# Substitutions in a minibinder against a YokE-like PH domain

The starting design was a 68-residue minibinder that laid two helices and their connecting loop against a YokE-like PH domain-containing protein from Pseudomonadota.

Target: MNNLQVSMNHKKITIDNNIVIDFMEEFPNKLKEFFTLSGNSYVFDREITYLSEKANIIIVISHKIKIYIIFKDYIYLDNTILNSKIVRRFIKKYPILASSYELINPMKLEFKNSNIVWDCLSFTYDAKQAAITLLITTLN

Starting design: GPTPDEIAIQQLLKNTEERFDDDDWTLDSVKRFLRAFGKLLKKIEDPEDYKTALDFYERGKKVLKELQ

Here is the predicted structure of the unmutated complex.
Amino acid sequence: MNNLQVSMNHKKITIDNNIVIDFMEEFPNKLKEFFTLSGNSYVFDREITYLSEKANIIIVISHKIKIYIIFKDYIYLDNTILNSKIVRRFIKKYPILASSYELINPMKLEFKNSNIVWDCLSFTYDAKQAAITLLITTLN
Amino acid sequence: GPTPDEIAIQQLLKNTEERFDDDDWTLDSVKRFLRAFGKLLKKIEDPEDYKTALDFYERGKKVLKELQ
């Protein structure tokens, strides 16, 4: 299964076989082993490589589990986030999702898929962080 | 009407206004913000958008001072 794009259930999140977050045990206890808590945010202790770029992971737990994959050092965008290297690589790598995206505004792209287990999948540029962030939200 | 670049800049400034006062600044993020906005200021042609961006830049410098 070296080809899982993004899959989620109540126990596991897998992104491209390179990022596996396993909730088989109580999530907060396991998170403390690999993540540093800052407010409601669990910050993964290491940079990862995803889509051939360095990224950071933050997990926020509330009603839903939110996973932020943060690609830093994006100083500005040429017109829209859709032109960015990261978003283009994502769409090319996951062509089924390419048929479901909507450019909400120049800084935000959402993937619409009514049959997917996760609730939200989006890219947003945040100038405050100089970053493009991939957000994955579970359904509950 | 506004060009695609102007629309993108205006949206970026709007998003910055919505996010700026959130309590999630770090020393690293404010340094990256200032670098990004320093380059953005060189690209903005509209005087009102430039003034808005410059205000965020100056406010960011104050945040940096507070975190150091």

All structures and binding outcomes here are computer predictions, not measurements.

On the binder's first helix, Q11 lay against target N105, P106 and M107, L12 touched target M107, Y125 and A127, and R19 formed a salt bridge with target D126. The end of that helix and the loop gathered around target K128, while the second helix ran past target K72, I75 and Y76. Each candidate was made from, and compared with, the incumbent, the best design so far.

## L12Y, A36L and K43R

The combination of L12Y, A36L and K43R was strongly disfavored by the calculation. It enlarged the side chains facing target Y125 and I75 and altered the one beside target Y76. Crowding is plausible, but the candidate could not be placed reliably, and no single substitution can be blamed.

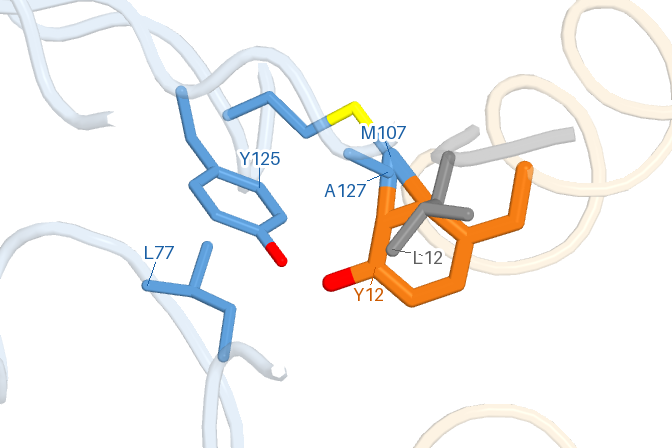
L12Y beside target L77, M107, Y125 and A127, with the old side chain gray, the new one orange and target residues blue. Dashes in these pictures mark polar contacts in a single prediction; the text counts only contacts that most of the models share.

## W25F and K39R

With W25F and K39R, the modelled interface deteriorated sharply. Binder W25 had rested against target K128, and binder K39 against target I75. Although both substitutions preserved the class of side chain, no dependable binding arrangement remained.

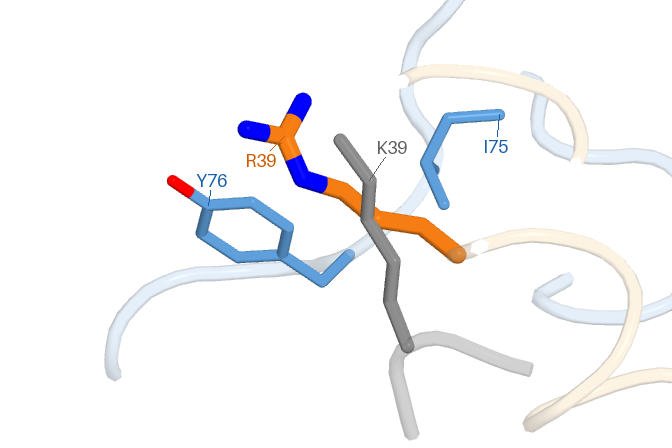
K39R beside target I75 and Y76.

## D5H, L12W and R19Y

The predicted effect of D5H, L12W and R19Y was strongly negative. Tyrosine could not reproduce the salt bridge from binder R19 to target D126, and tryptophan added bulk near target M107, whereas binder D5 had only grazed target N79. The new contacts were too uncertain to separate these effects.

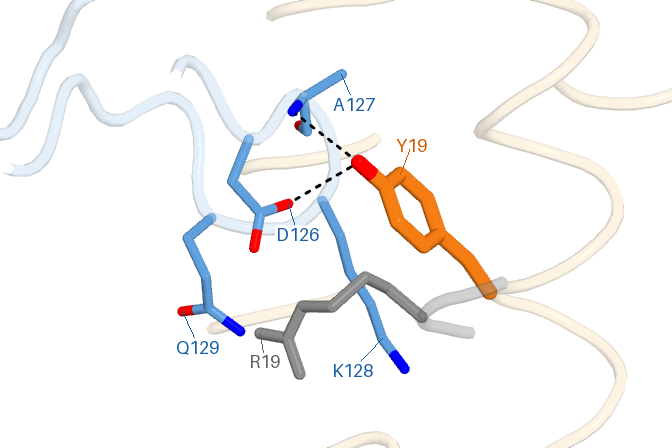
R19Y near target D126, A127, K128 and Q129.

## D24Y and R32E

Together, D24Y and R32E were expected to reduce affinity greatly. Binder D24 had formed a salt bridge with target K128, and binder R32 had hydrogen-bonded to the backbone of target Q129. Glutamate might have relieved the repulsion between R32 and target K72, but the pair yielded no convincing complex.

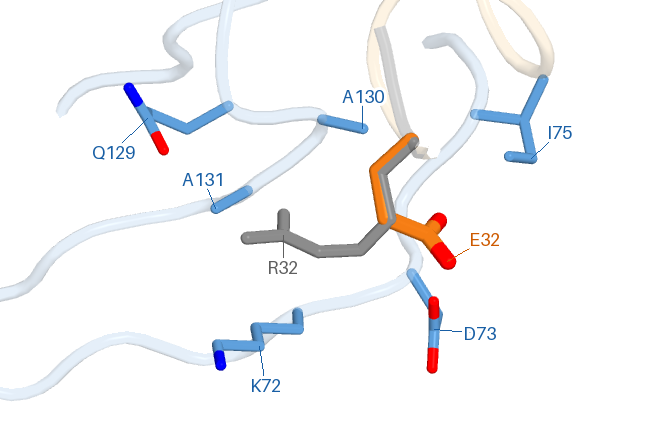
R32E, overlaid on the earlier pose, near target K72, D73 and Q129.

## L12K

On its own, L12K made the modelled interface much worse and left the binder's placement uncertain. Leucine had packed against target M107, Y125 and A127, so a charge may have been poorly accommodated there in this particular design.

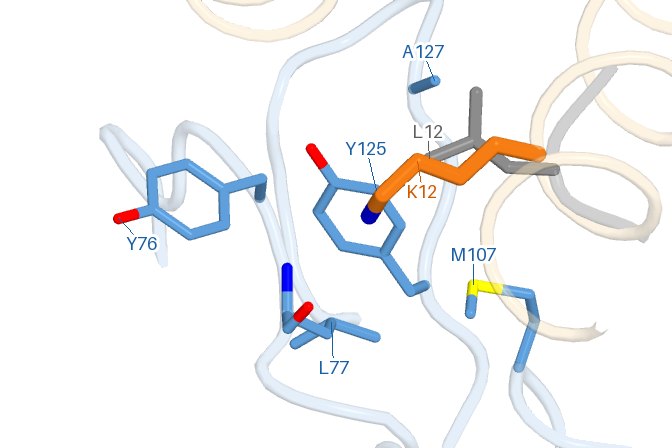
L12K, overlaid on the earlier pose, among target M107, Y125 and A127.

## D22N and A36S

The calculation heavily disfavored D22N with A36S. Binder D22 had bonded to target K128 through its backbone, as asparagine also could, and serine added only a hydroxyl beside target I75. These contacts do not explain so large an effect.

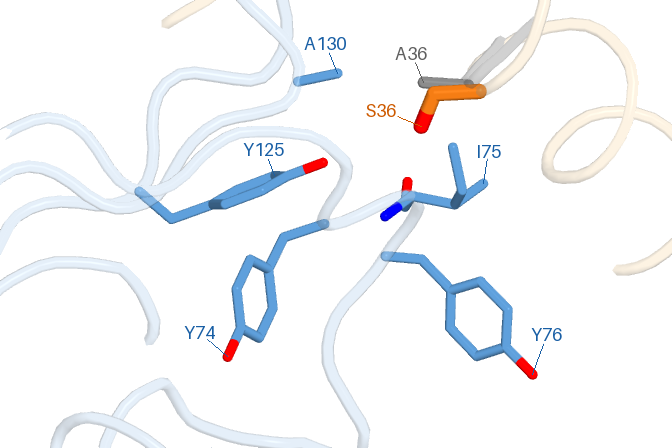
A36S, overlaid on the earlier pose, near target I75, Y125 and A130.

## Q11A and F33E

A large loss of affinity was predicted for Q11A with F33E. Alanine shortened the side chain lying across target N105, P106 and M107, and glutamate replaced a ring that had packed on target K128. Either loss of packing could have mattered, but no trustworthy structure emerged.

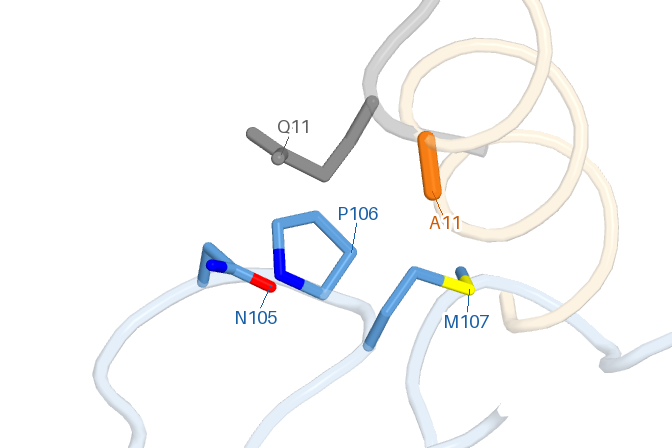
Q11A, overlaid on the earlier pose, beside target N105, P106 and M107.

## R19P and A36G

R19P with A36G had a severely negative predicted effect, leaving the starting design as the incumbent. The pair removed the side chains that had met target D126 and I75. Proline and glycine also tend to destabilize helices, which may have contributed to the lack of a well-defined complex.

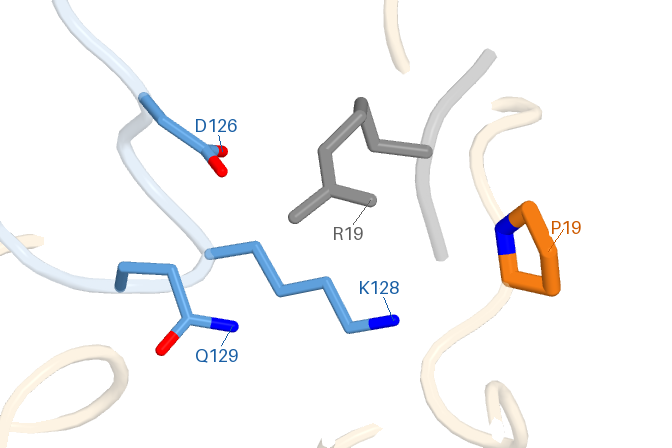
R19P, overlaid on the earlier pose, near target D126, K128 and Q129.

## A36H

A36H left predicted binding essentially unchanged. Histidine kept alanine's contact with target I75, reached target A130 and Y125, and hydrogen-bonded to the latter. Elsewhere, binder N15 bonded to the backbone of target A127, and binder R32 touched target D73. The extra contacts brought no clear advantage, and the candidate was set aside.

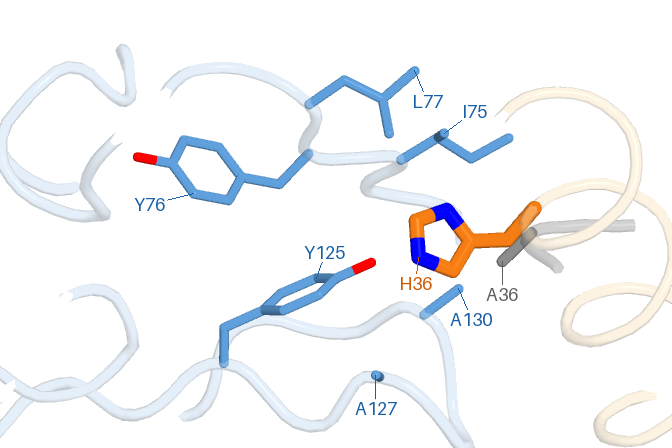
A36H among target I75, Y125 and A130.

## Q11Y

Q11Y was favored by the calculation and gave a new incumbent. Tyrosine retained glutamine's packing on target N105, P106 and M107 and added a hydrogen bond to N105. A broad ring with a polar tip probably suited this patch, where proline and methionine adjoin an amide.

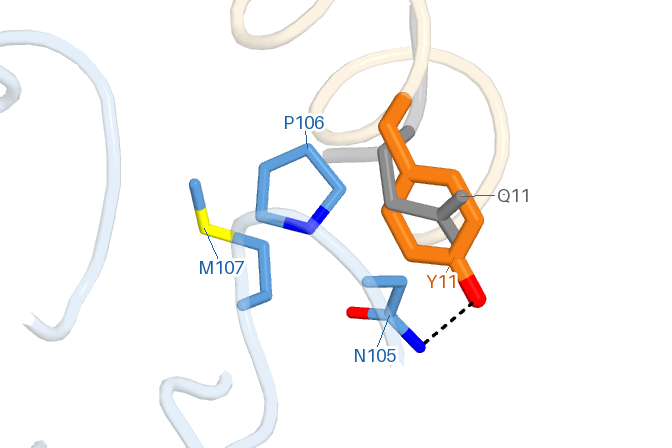
Q11Y against target N105, P106 and M107.

## N15K and D22E

Adding N15K and D22E made little difference to the prediction, so neither was kept. Binder N15 had brushed target Y125, D126 and A127, whereas lysine leaned on target M107. Binder E22 preserved the hydrogen bond to target K128, reasonably enough for a bond made by the backbone.

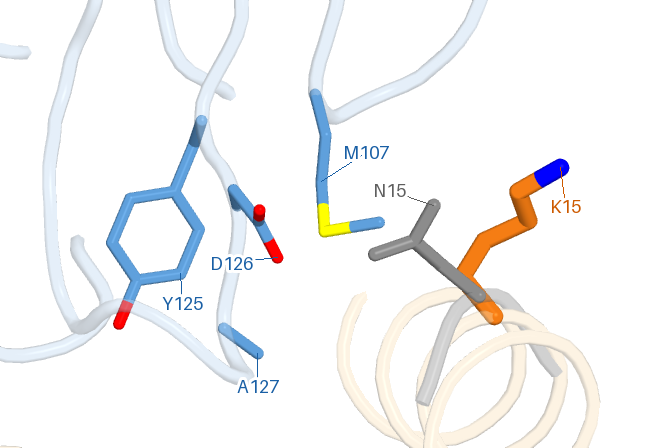
N15K near target M107, Y125, D126 and A127.

## L12K and A36H

The modelled interface improved with L12K and A36H, and both joined Y11 in the incumbent. Binder L12 had by then packed only on target A127; lysine instead reached target M107 and Y125. Histidine again extended alanine's contact with target I75 to A130 and Y125, hydrogen-bonding to the tyrosine. Binder F20 lost its backbone bond to target K128.

In the starting design, L12K alone had been strongly disfavored and A36H neutral. Their effects therefore appeared to depend on context, although whether H36, Y11 or both made the lysine acceptable was unresolved.

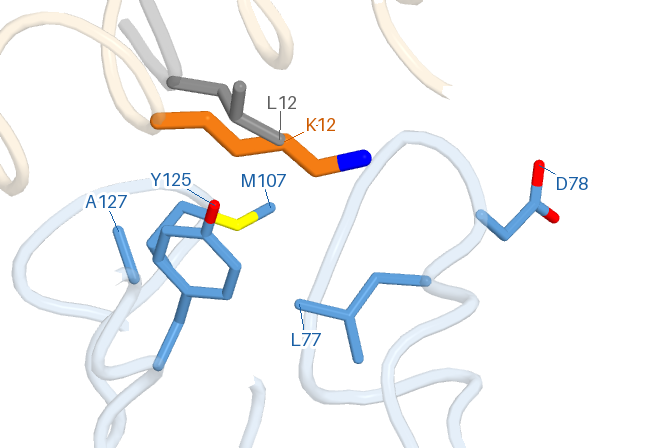
L12K among target L77, D78, M107, Y125 and A127.

## D5E

D5E was expected to reduce affinity sharply and was not kept. Binder D5 had made only glancing contact with target N79, and glutamate carried the same charge, yet the candidate had no reliable placement. The contacts offer no explanation.

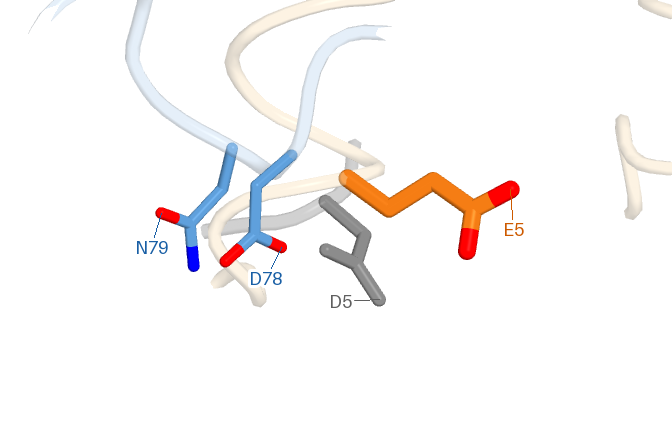
D5E, overlaid on the earlier pose, near target D78 and N79.

## D5E, T16I and R32P

The predicted effect of D5E, T16I and R32P was positive, and all three entered the incumbent. Binder E5 still only grazed target N79. Where threonine had scarcely reached target A127, isoleucine packed on both A127 and K128. Proline kept arginine's contact with target D73, gave up its hydrogen bonds to target Q129, and removed a positive charge beside target K72.

Contacts with target K128 also shifted: binder F20 and D23 gained backbone bonds to it, D24 lost its salt bridge, and the charge of R19 no longer lay close. Better packing and less repulsion may explain the gain, but neither T16I nor R32P was tested alone, and why D5E was now tolerated is unclear.

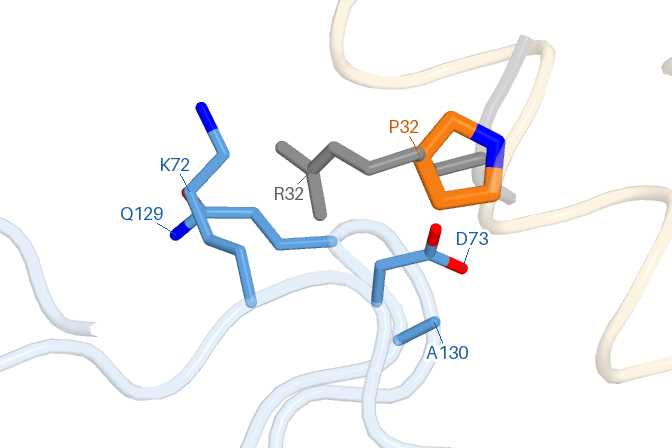
R32P near target K72, D73, Q129 and A130.

## E5Y and R19Y

Under E5Y and R19Y, the modelled interface deteriorated greatly. The binder's placement became uncertain, perhaps because position 19 could no longer pair its charge with target D126. Position 5 had also proved sensitive despite its slight contact, so either substitution could have been responsible.

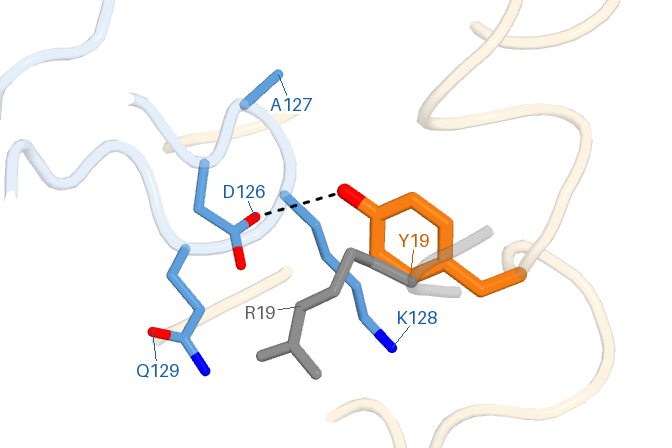
R19Y beside target D126, A127, K128 and Q129.

## F20W

The calculation was indifferent to F20W, and the incumbent stood. Tryptophan kept phenylalanine's backbone bond to target K128, which did not involve the ring. Smaller shifts included a new bond from binder K12 to the backbone of target L77 and lost packing between binder H36 and target Y76.

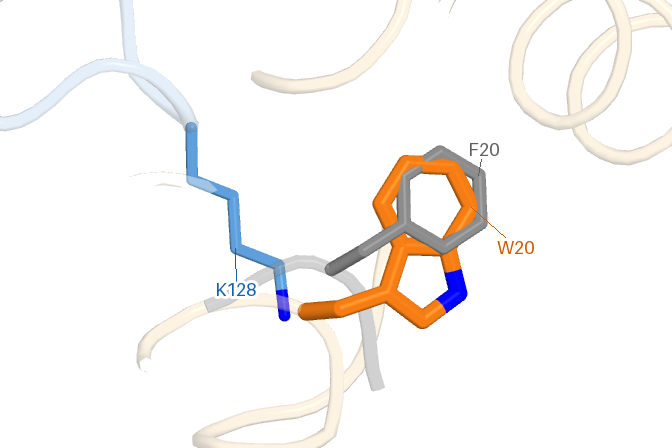
F20W beside target K128.

## The resulting design

The best design carried D5E, Q11Y, L12K, T16I, R32P and A36H. Its interface was confidently modelled, and its predicted binding was far better than that of the start.

Final design: GPTPEEIAIQYKLKNIEERFDDDDWTLDSVKPFLRHFGKLLKKIEDPEDYKTALDFYERGKKVLKELQ

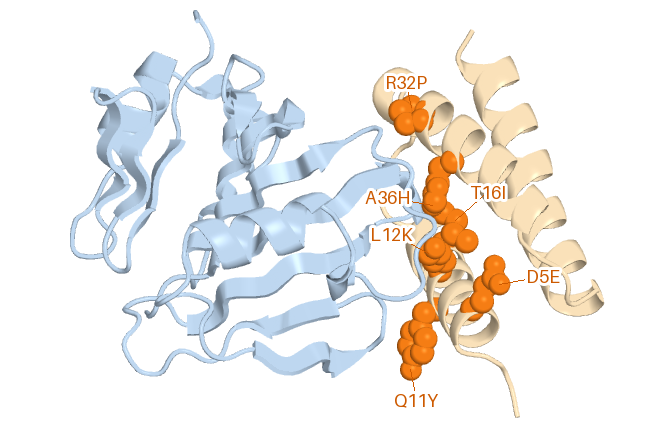
The final complex, with the target pale blue, the binder pale orange and side chains that differ from the start as orange spheres.

## What this target wants from a binder

On the binder's first helix, the predictions favored tyrosine at 11 against target N105 and P106. This was the only gain traced to a single substitution, although its hydrogen bond was absent from the final model. In combinations, they also favored nonpolar isoleucine at 16 against target A127 and K128, and lysine at 12. That lysine finally packed on target Y76, M107 and Y125 while bonding to the backbone of target Y76 and D78.

On the second helix, the favored combinations placed histidine at 36, bonded to target Y125, and uncharged proline at 32, beside target D73. Binder R35 formed a salt bridge with that aspartate, and binder K39, L40 and K43 covered target I75 and L77.

Target K128 remained central, held by the backbone of binder residues 19, 20, 22 and 23 and flanked by the aromatic W25 and F33. The predictions favored keeping those rings, along with arginine at 19 for target D126, although each was replaced only alongside other substitutions. With the same caveat, they argued against large aromatics at 12. They also cautioned against transferring K12 or E5 out of the combinations in which they were favored.